# Side-chain swaps in a minibinder against a nucleotidyltransferase domain-containing protein

The target was a nucleotidyltransferase domain-containing protein from the Bacteroidota/Chlorobiota group.

Target sequence: MPYGLSENILRQLTAVFDKYIQINEVILYGSRAKGNYNEGSDIDLTIVGDQLDFSILQQVNTDIDQLNLPWLFDISDYKTINNKKLIDHINRVGITIYKEEQ

Starting binder sequence: PPLSRADRFFLGLIGQLRETGDVEAVLQAGSEEARQYRRLPEDKQAIVRRFLQKFNDLDPDEQDRRKDSYLENIRELLQEELDALD

In silico complex, binder last:
Amino acid sequence: MPYGLSENILRQLTAVFDKYIQINEVILYGSRAKGNYNEGSDIDLTIVGDQLDFSILQQVNTDIDQLNLPWLFDISDYKTINNKKLIDHINRVGITIYKEEQ
Amino acid sequence: PPLSRADRFFLGLIGQLRETGDVEAVLQAGSEEARQYRRLPEDKQAIVRRFLQKFNDLDPDEQDRRKDSYLENIRELLQEELDALD
């Protein structure tokens, strides 16, 4: 599977994201997006949403924790990222794994 | 319904883990489950280790509540590799 995430695992993640109207897009980046990872690598996600706030991020983290997956998820709010090198990395190699549509 | 090979593997490991609380000791032991673990590819060994570490960090009530979800994920990620050990 791409990035080491099965269709079933992606479906579980999508079910979490669908609960939050504030989530417009979720972008996978880091080693998994670059293909330079092993099965035990952490999963780096950044979430796009103008109405996203820290409270929603904490709820997403709690919901993902309840999935009991073996990986650690590092989840951030894209609009709060100030590191230009990180922004460039995400824009260059980021893979959209979830996008809210009409 | 009968327990799958993945179910027996994980249930055996967490049963041992409950006695010691020591993930490495359980995985280095002479048990059937520890021997199966050592025959897995290294990337699958890493997955098992992370599952056990996360499970070990839960208090006993949470362990009971989440056990079936862990079993489902273990089957999804490891069943084929465990079946291949035969």

All structures and effects on binding were predicted computationally, and none was measured.

## 1. Mutant A46E

Predicted binding was unchanged by A46E, so the starting design remained the current lead. The binder's alanine, in helix 4, only grazed target G40. Glutamate rested against that glycine, without evident benefit.

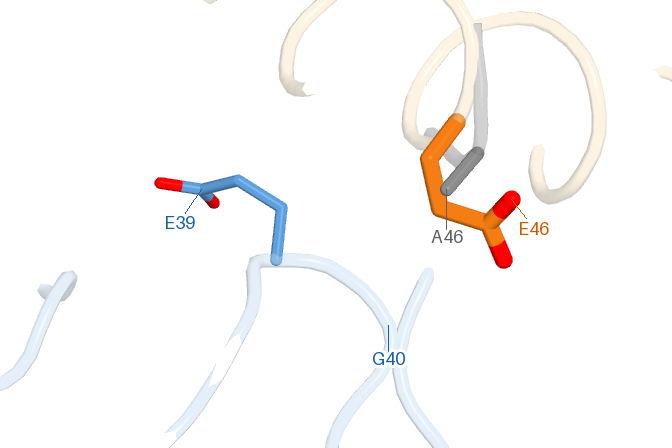
A46E near target E39 and G40, with the old side chain gray, the new one orange and target residues blue. Only one of the repeated predictions is pictured each time, with dashes for its possible hydrogen bonds; a bond that most other predictions lack is treated as absent in the text.

## 2. Mutant N73Y

N73Y sharply decreased predicted affinity and was discarded. The asparagine, in binder helix 5, had hydrogen-bonded to the backbone of target L67 and N68. The mutant could not be placed reliably, perhaps because a bulky ring could not reproduce the bonds of a small amide.

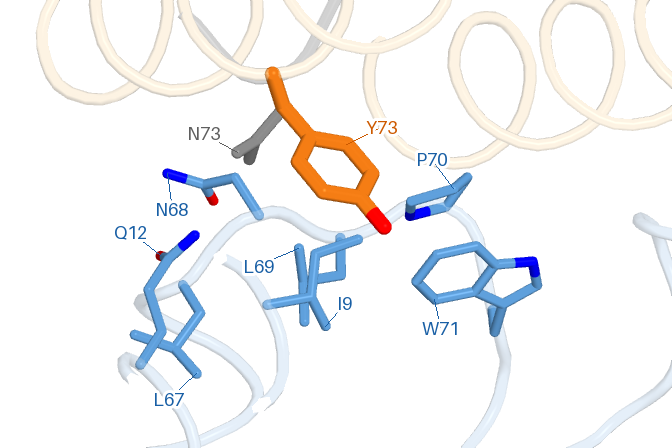
N73Y overlaid on the earlier pose, with target residues including Q12, L67 and N68.

## 3. Mutant D43N

D43N was predicted to be tolerated, but brought no gain and was not kept. Aspartate in binder helix 4 had lain against the similarly charged target E39, whereas asparagine hydrogen-bonded to it. The charge repulsion therefore seemed to cost little.

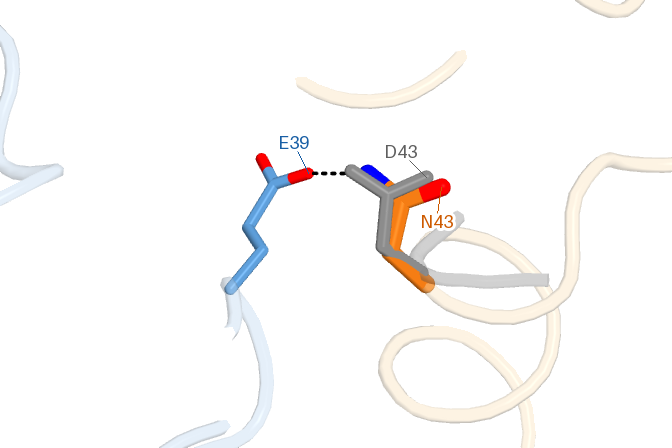
D43N beside target E39.

## 4. Mutant R50Y+F51Y+E76D

Predicted binding was reduced with R50Y+F51Y+E76D, and the current lead stood. Binder R50 and F51 had both touched target P70, with R50 also bonding to the target's G40 backbone and D42. Binder E76 had hydrogen-bonded to target S6. The mutant's placement was uncertain, and no single swap could be blamed.

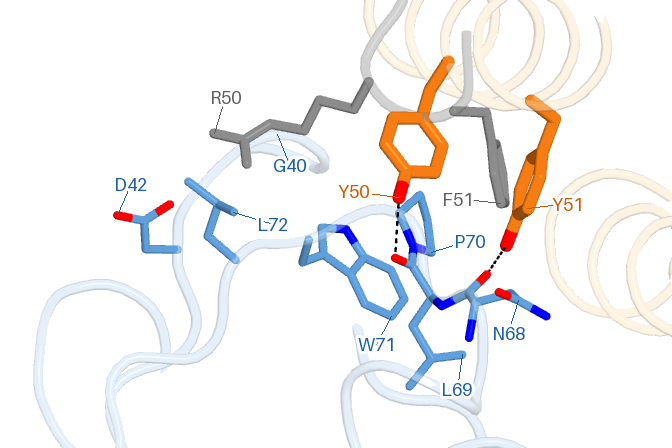
R50Y+F51Y with target residues including G40, D42 and P70.

## 5. Mutant N73E

N73E was predicted to be damaging and was dropped. No dependable model of the complex emerged. Unlike asparagine, glutamate cannot donate hydrogen bonds to the backbone of target L67 and N68. Together with N73Y, this suggested a need for a compact donor.

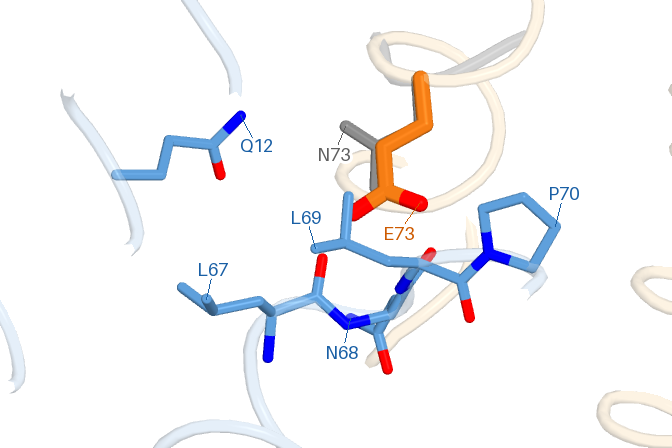
N73E superimposed on the earlier pose, near target Q12, L67 and N68.

## 6. Mutant R66E

Predicted affinity decreased with R66E, so arginine stayed. From binder helix 5, it had formed a salt bridge with target D65 and hydrogen bonds to that residue's backbone and to target N68. The new arrangement was unresolved, but reversing the charge probably turned attraction into repulsion.

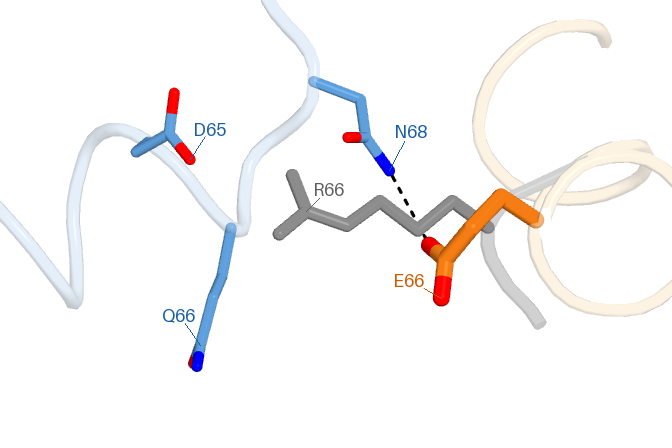
R66E with target D65, Q66 and N68.

## 7. Mutant R50L

R50L improved predicted binding, and this mutant became the current lead. The swap, in binder helix 4, gave up a salt bridge to target D42 and a hydrogen bond to the target's G40 backbone. Leucine instead nestled against target G40 and P70. A nonpolar side chain plausibly suited this glycine and proline surface while avoiding the cost of partly burying a charge.

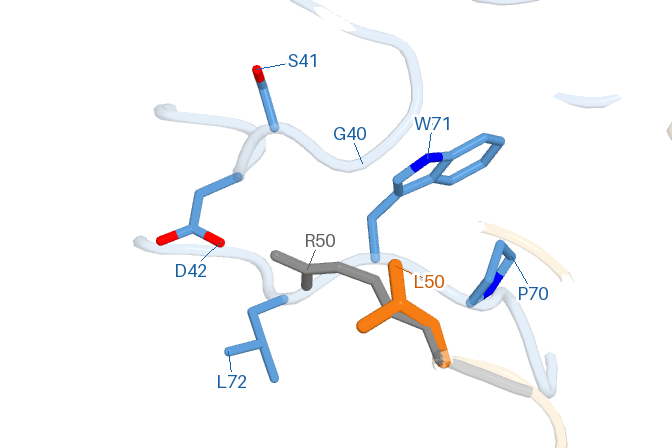
R50L among target residues including G40, D42 and P70.

## 8. Mutant D43E+E62P+S69D

D43E+E62P+S69D was predicted to be highly damaging and was rejected. Binder D43 had adjoined target E39, binder E62 had brushed target Q66, and binder S69 had hydrogen-bonded to target N68. Proline may have distorted helix 5, or aspartate may have disturbed the bond to N68, but the swaps were not separated and the modelled complex was unreliable.

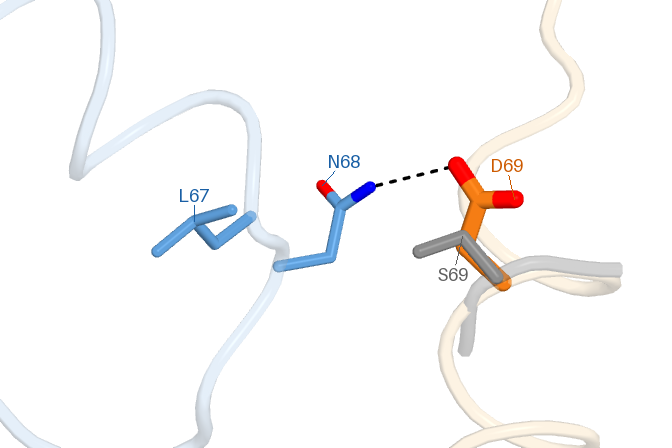
S69D beside target L67 and N68.

## 9. Mutant Y70F

Predicted affinity increased with Y70F, which joined R50L in the current lead. Both rings lay against target N68 from binder helix 5, so the hydroxyl appeared dispensable. Binder S69 also regained a hydrogen bond to the target's L67 backbone, present in the starting design, possibly because the helix settled more favorably.

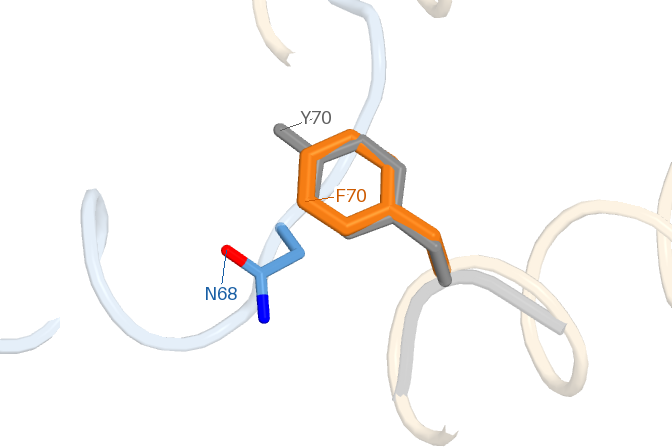
Y70F next to target N68.

## 10. Mutant D43N+F51D+L77I

With D43N+F51D+L77I, predicted binding was greatly reduced, and none of the swaps was retained. The binder sat differently, and all three positions lost steady contact: 43 with target E39, 51 with target P70, and 77 with target P70 and W71. Since D43N had been tolerated earlier, disruption of the hydrophobic contacts seemed the likelier cause.

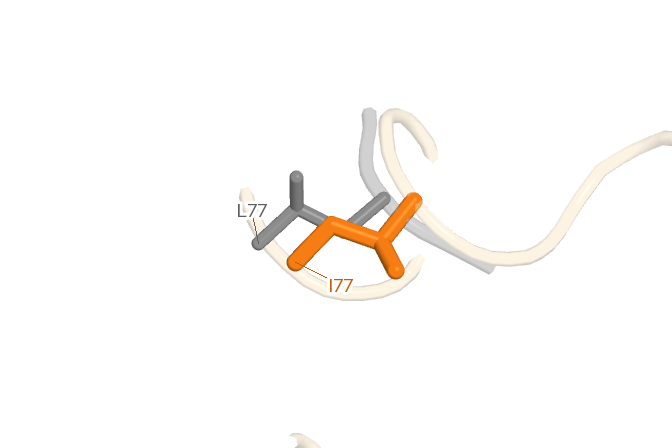
L77I with the earlier binder laid onto the new pose, where no target residue is near enough to be drawn.

## 11. Mutant P1S+D43E+A46E

P1S+D43E+A46E was predicted to be highly advantageous and became the current lead. Binder position 1, in a loop, had no lasting target contact before or after. Where binder D43 had only touched target E39, the longer glutamate also reached target N38 and hydrogen-bonded to the E39 backbone, despite their like charges. Binder E46 gained contact with target G40.

The added reach at position 43 was a plausible explanation, as A46E alone had been neutral in the starting design. However, D43E was never tested alone, so the gain belonged to the combination.

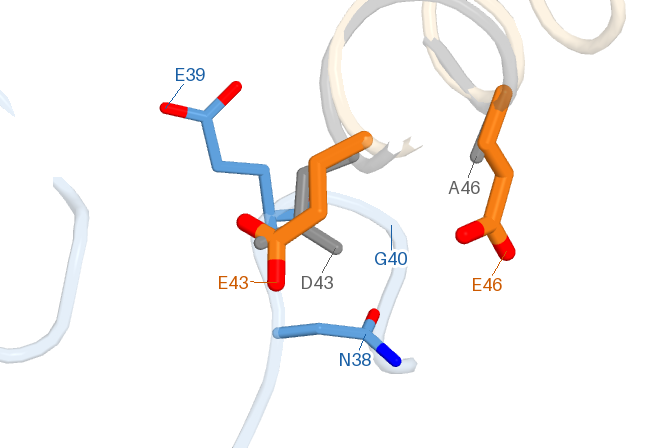
D43E+A46E with target N38, E39 and G40.

## 12. Mutant K44L

K44L decreased predicted affinity and was not adopted. In the current lead, this lysine in binder helix 4 lay along target E39 and formed a salt bridge with it. Leucine made no persistent contact, suggesting that the charge pairing was useful.

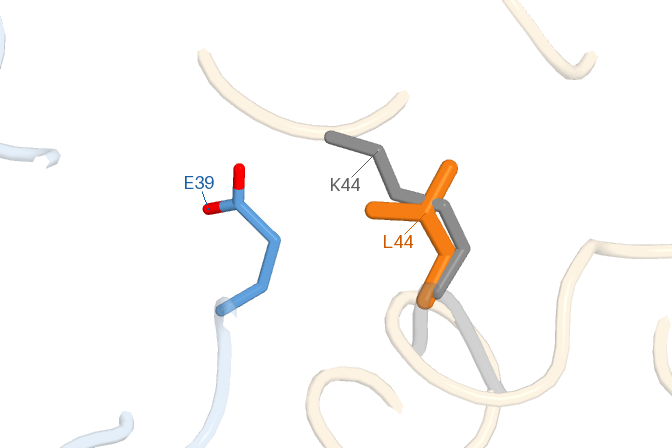
K44L and target E39.

## 13. Mutant E43Y+K44R+L77V

A large decrease in predicted affinity followed E43Y+K44R+L77V, leaving the current lead in place. Binder E43 and K44 had engaged target E39, while binder L77 had covered target P70 and W71. Larger residues may have crowded E39, or valine may have fallen short, but without a trustworthy placement the cause remained open.

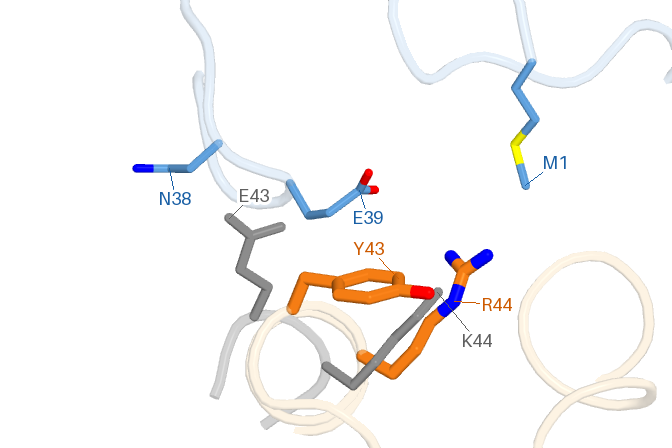
E43Y+K44R with target M1, N38 and E39.

## 14. Mutant I47V

Predicted binding was reduced by I47V, and isoleucine was kept. From binder helix 4 it had spanned two target loops, touching E39 in one and P70 and W71 in the other. Valine, one carbon smaller, no longer reached W71, which probably explained the loss.

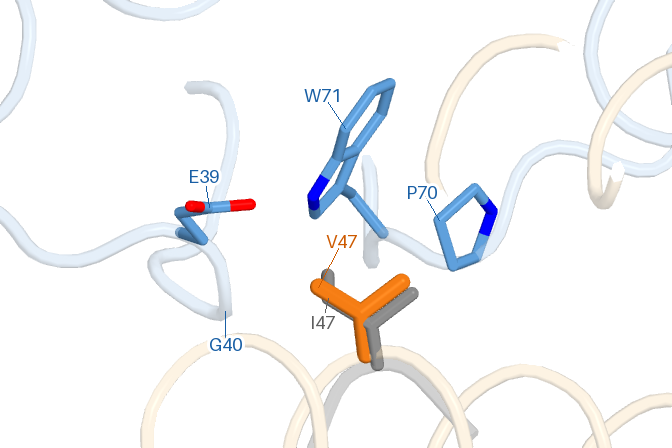
I47V with target E39, G40, P70 and W71.

## 15. Mutant L50N

L50N was predicted to be damaging and was set aside. Asparagine still touched target P70 and added a hydrogen bond to its backbone, but lost leucine's contact with target G40. Binder K54 also ceased to rest against P70. As with arginine at position 50, polar bonding appeared to be worth less than a nonpolar fit.

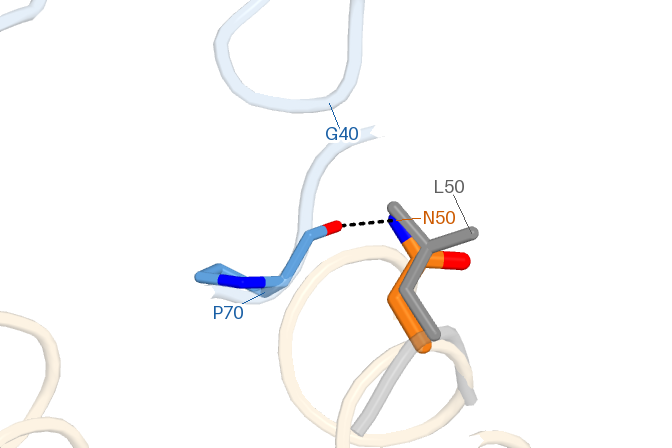
L50N near target G40 and P70.

## 16. Mutant L77M

Predicted affinity decreased steeply with L77M, so leucine remained. Methionine in binder helix 5 still met target P70 and W71, but binder I47 lost its contact with W71. This echoed I47V and hinted that positions 47 and 77 fitted around the tryptophan together, although the contacts did not fully explain so large an effect.

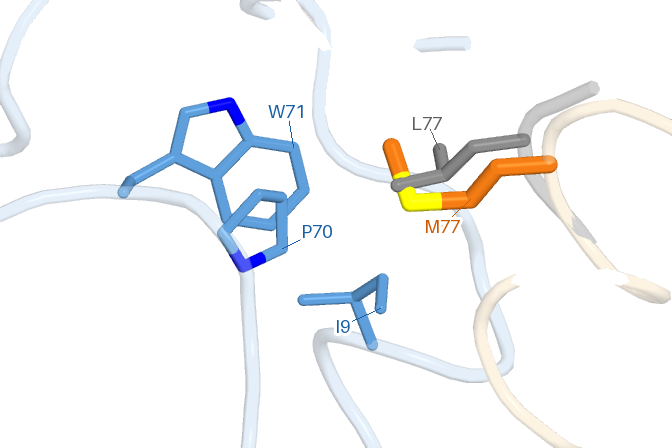
L77M with target I9, P70 and W71.

## 17. Mutant I47Y

I47Y greatly reduced predicted binding and was not carried forward. Tyrosine preserved isoleucine's contacts and added hydrogen bonds to the side chain and backbone of target E39. However, binder K44 lost both its contact and its salt bridge with E39, and binder E43 parted from target N38. The larger ring probably displaced its neighbors.

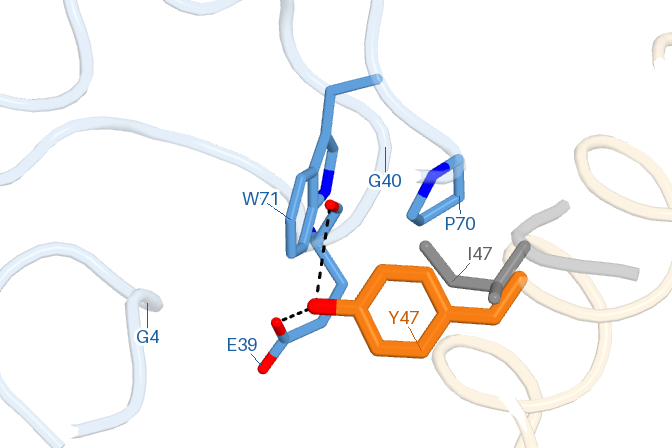
I47Y among target residues including E39, P70 and W71.

## The final design and what the target favors

The best design came from mutant 11 and carried P1S+D43E+A46E+R50L+Y70F. Its predicted binding was greatly improved over the start, and its interface was modelled with confidence.

Final binder sequence: SPLSRADRFFLGLIGQLRETGDVEAVLQAGSEEARQYRRLPEEKQEIVRLFLQKFNDLDPDEQDRRKDSFLENIRELLQEELDALD

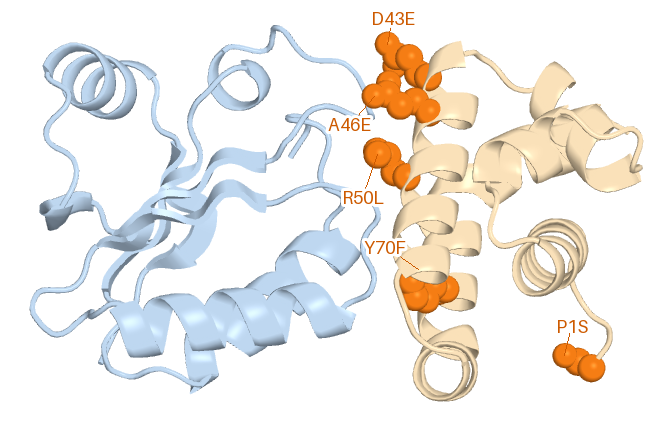
The final complex, with the target pale blue, the binder pale orange and side chains that differ from the start as orange spheres.

The predictions favored a closely fitted hydrophobic patch over target P70 and W71, formed by binder I47, L50, F51 and L77, with binder K54 bonding to the adjacent target backbone. Along target D65 to N68, they favored a binder with a positive charge at 66, serine at 69, phenylalanine over tyrosine at 70 and a small amide at 73. At target N38 to G40, the preferred binder combined glutamates at 43 and 46 with lysine at 44. Binder E76 added a hydrogen bond to target S6, although it, like F51, K54 and S69, was never varied alone.

The changes to avoid, according to the predictions, were a smaller or bulkier residue at 47, methionine at 77, a polar residue at 50, loss of the positive charge at 44 or 66, and an acid or aromatic ring at 73. Extra hydrogen bonds were not favored when they came at the expense of existing close contacts.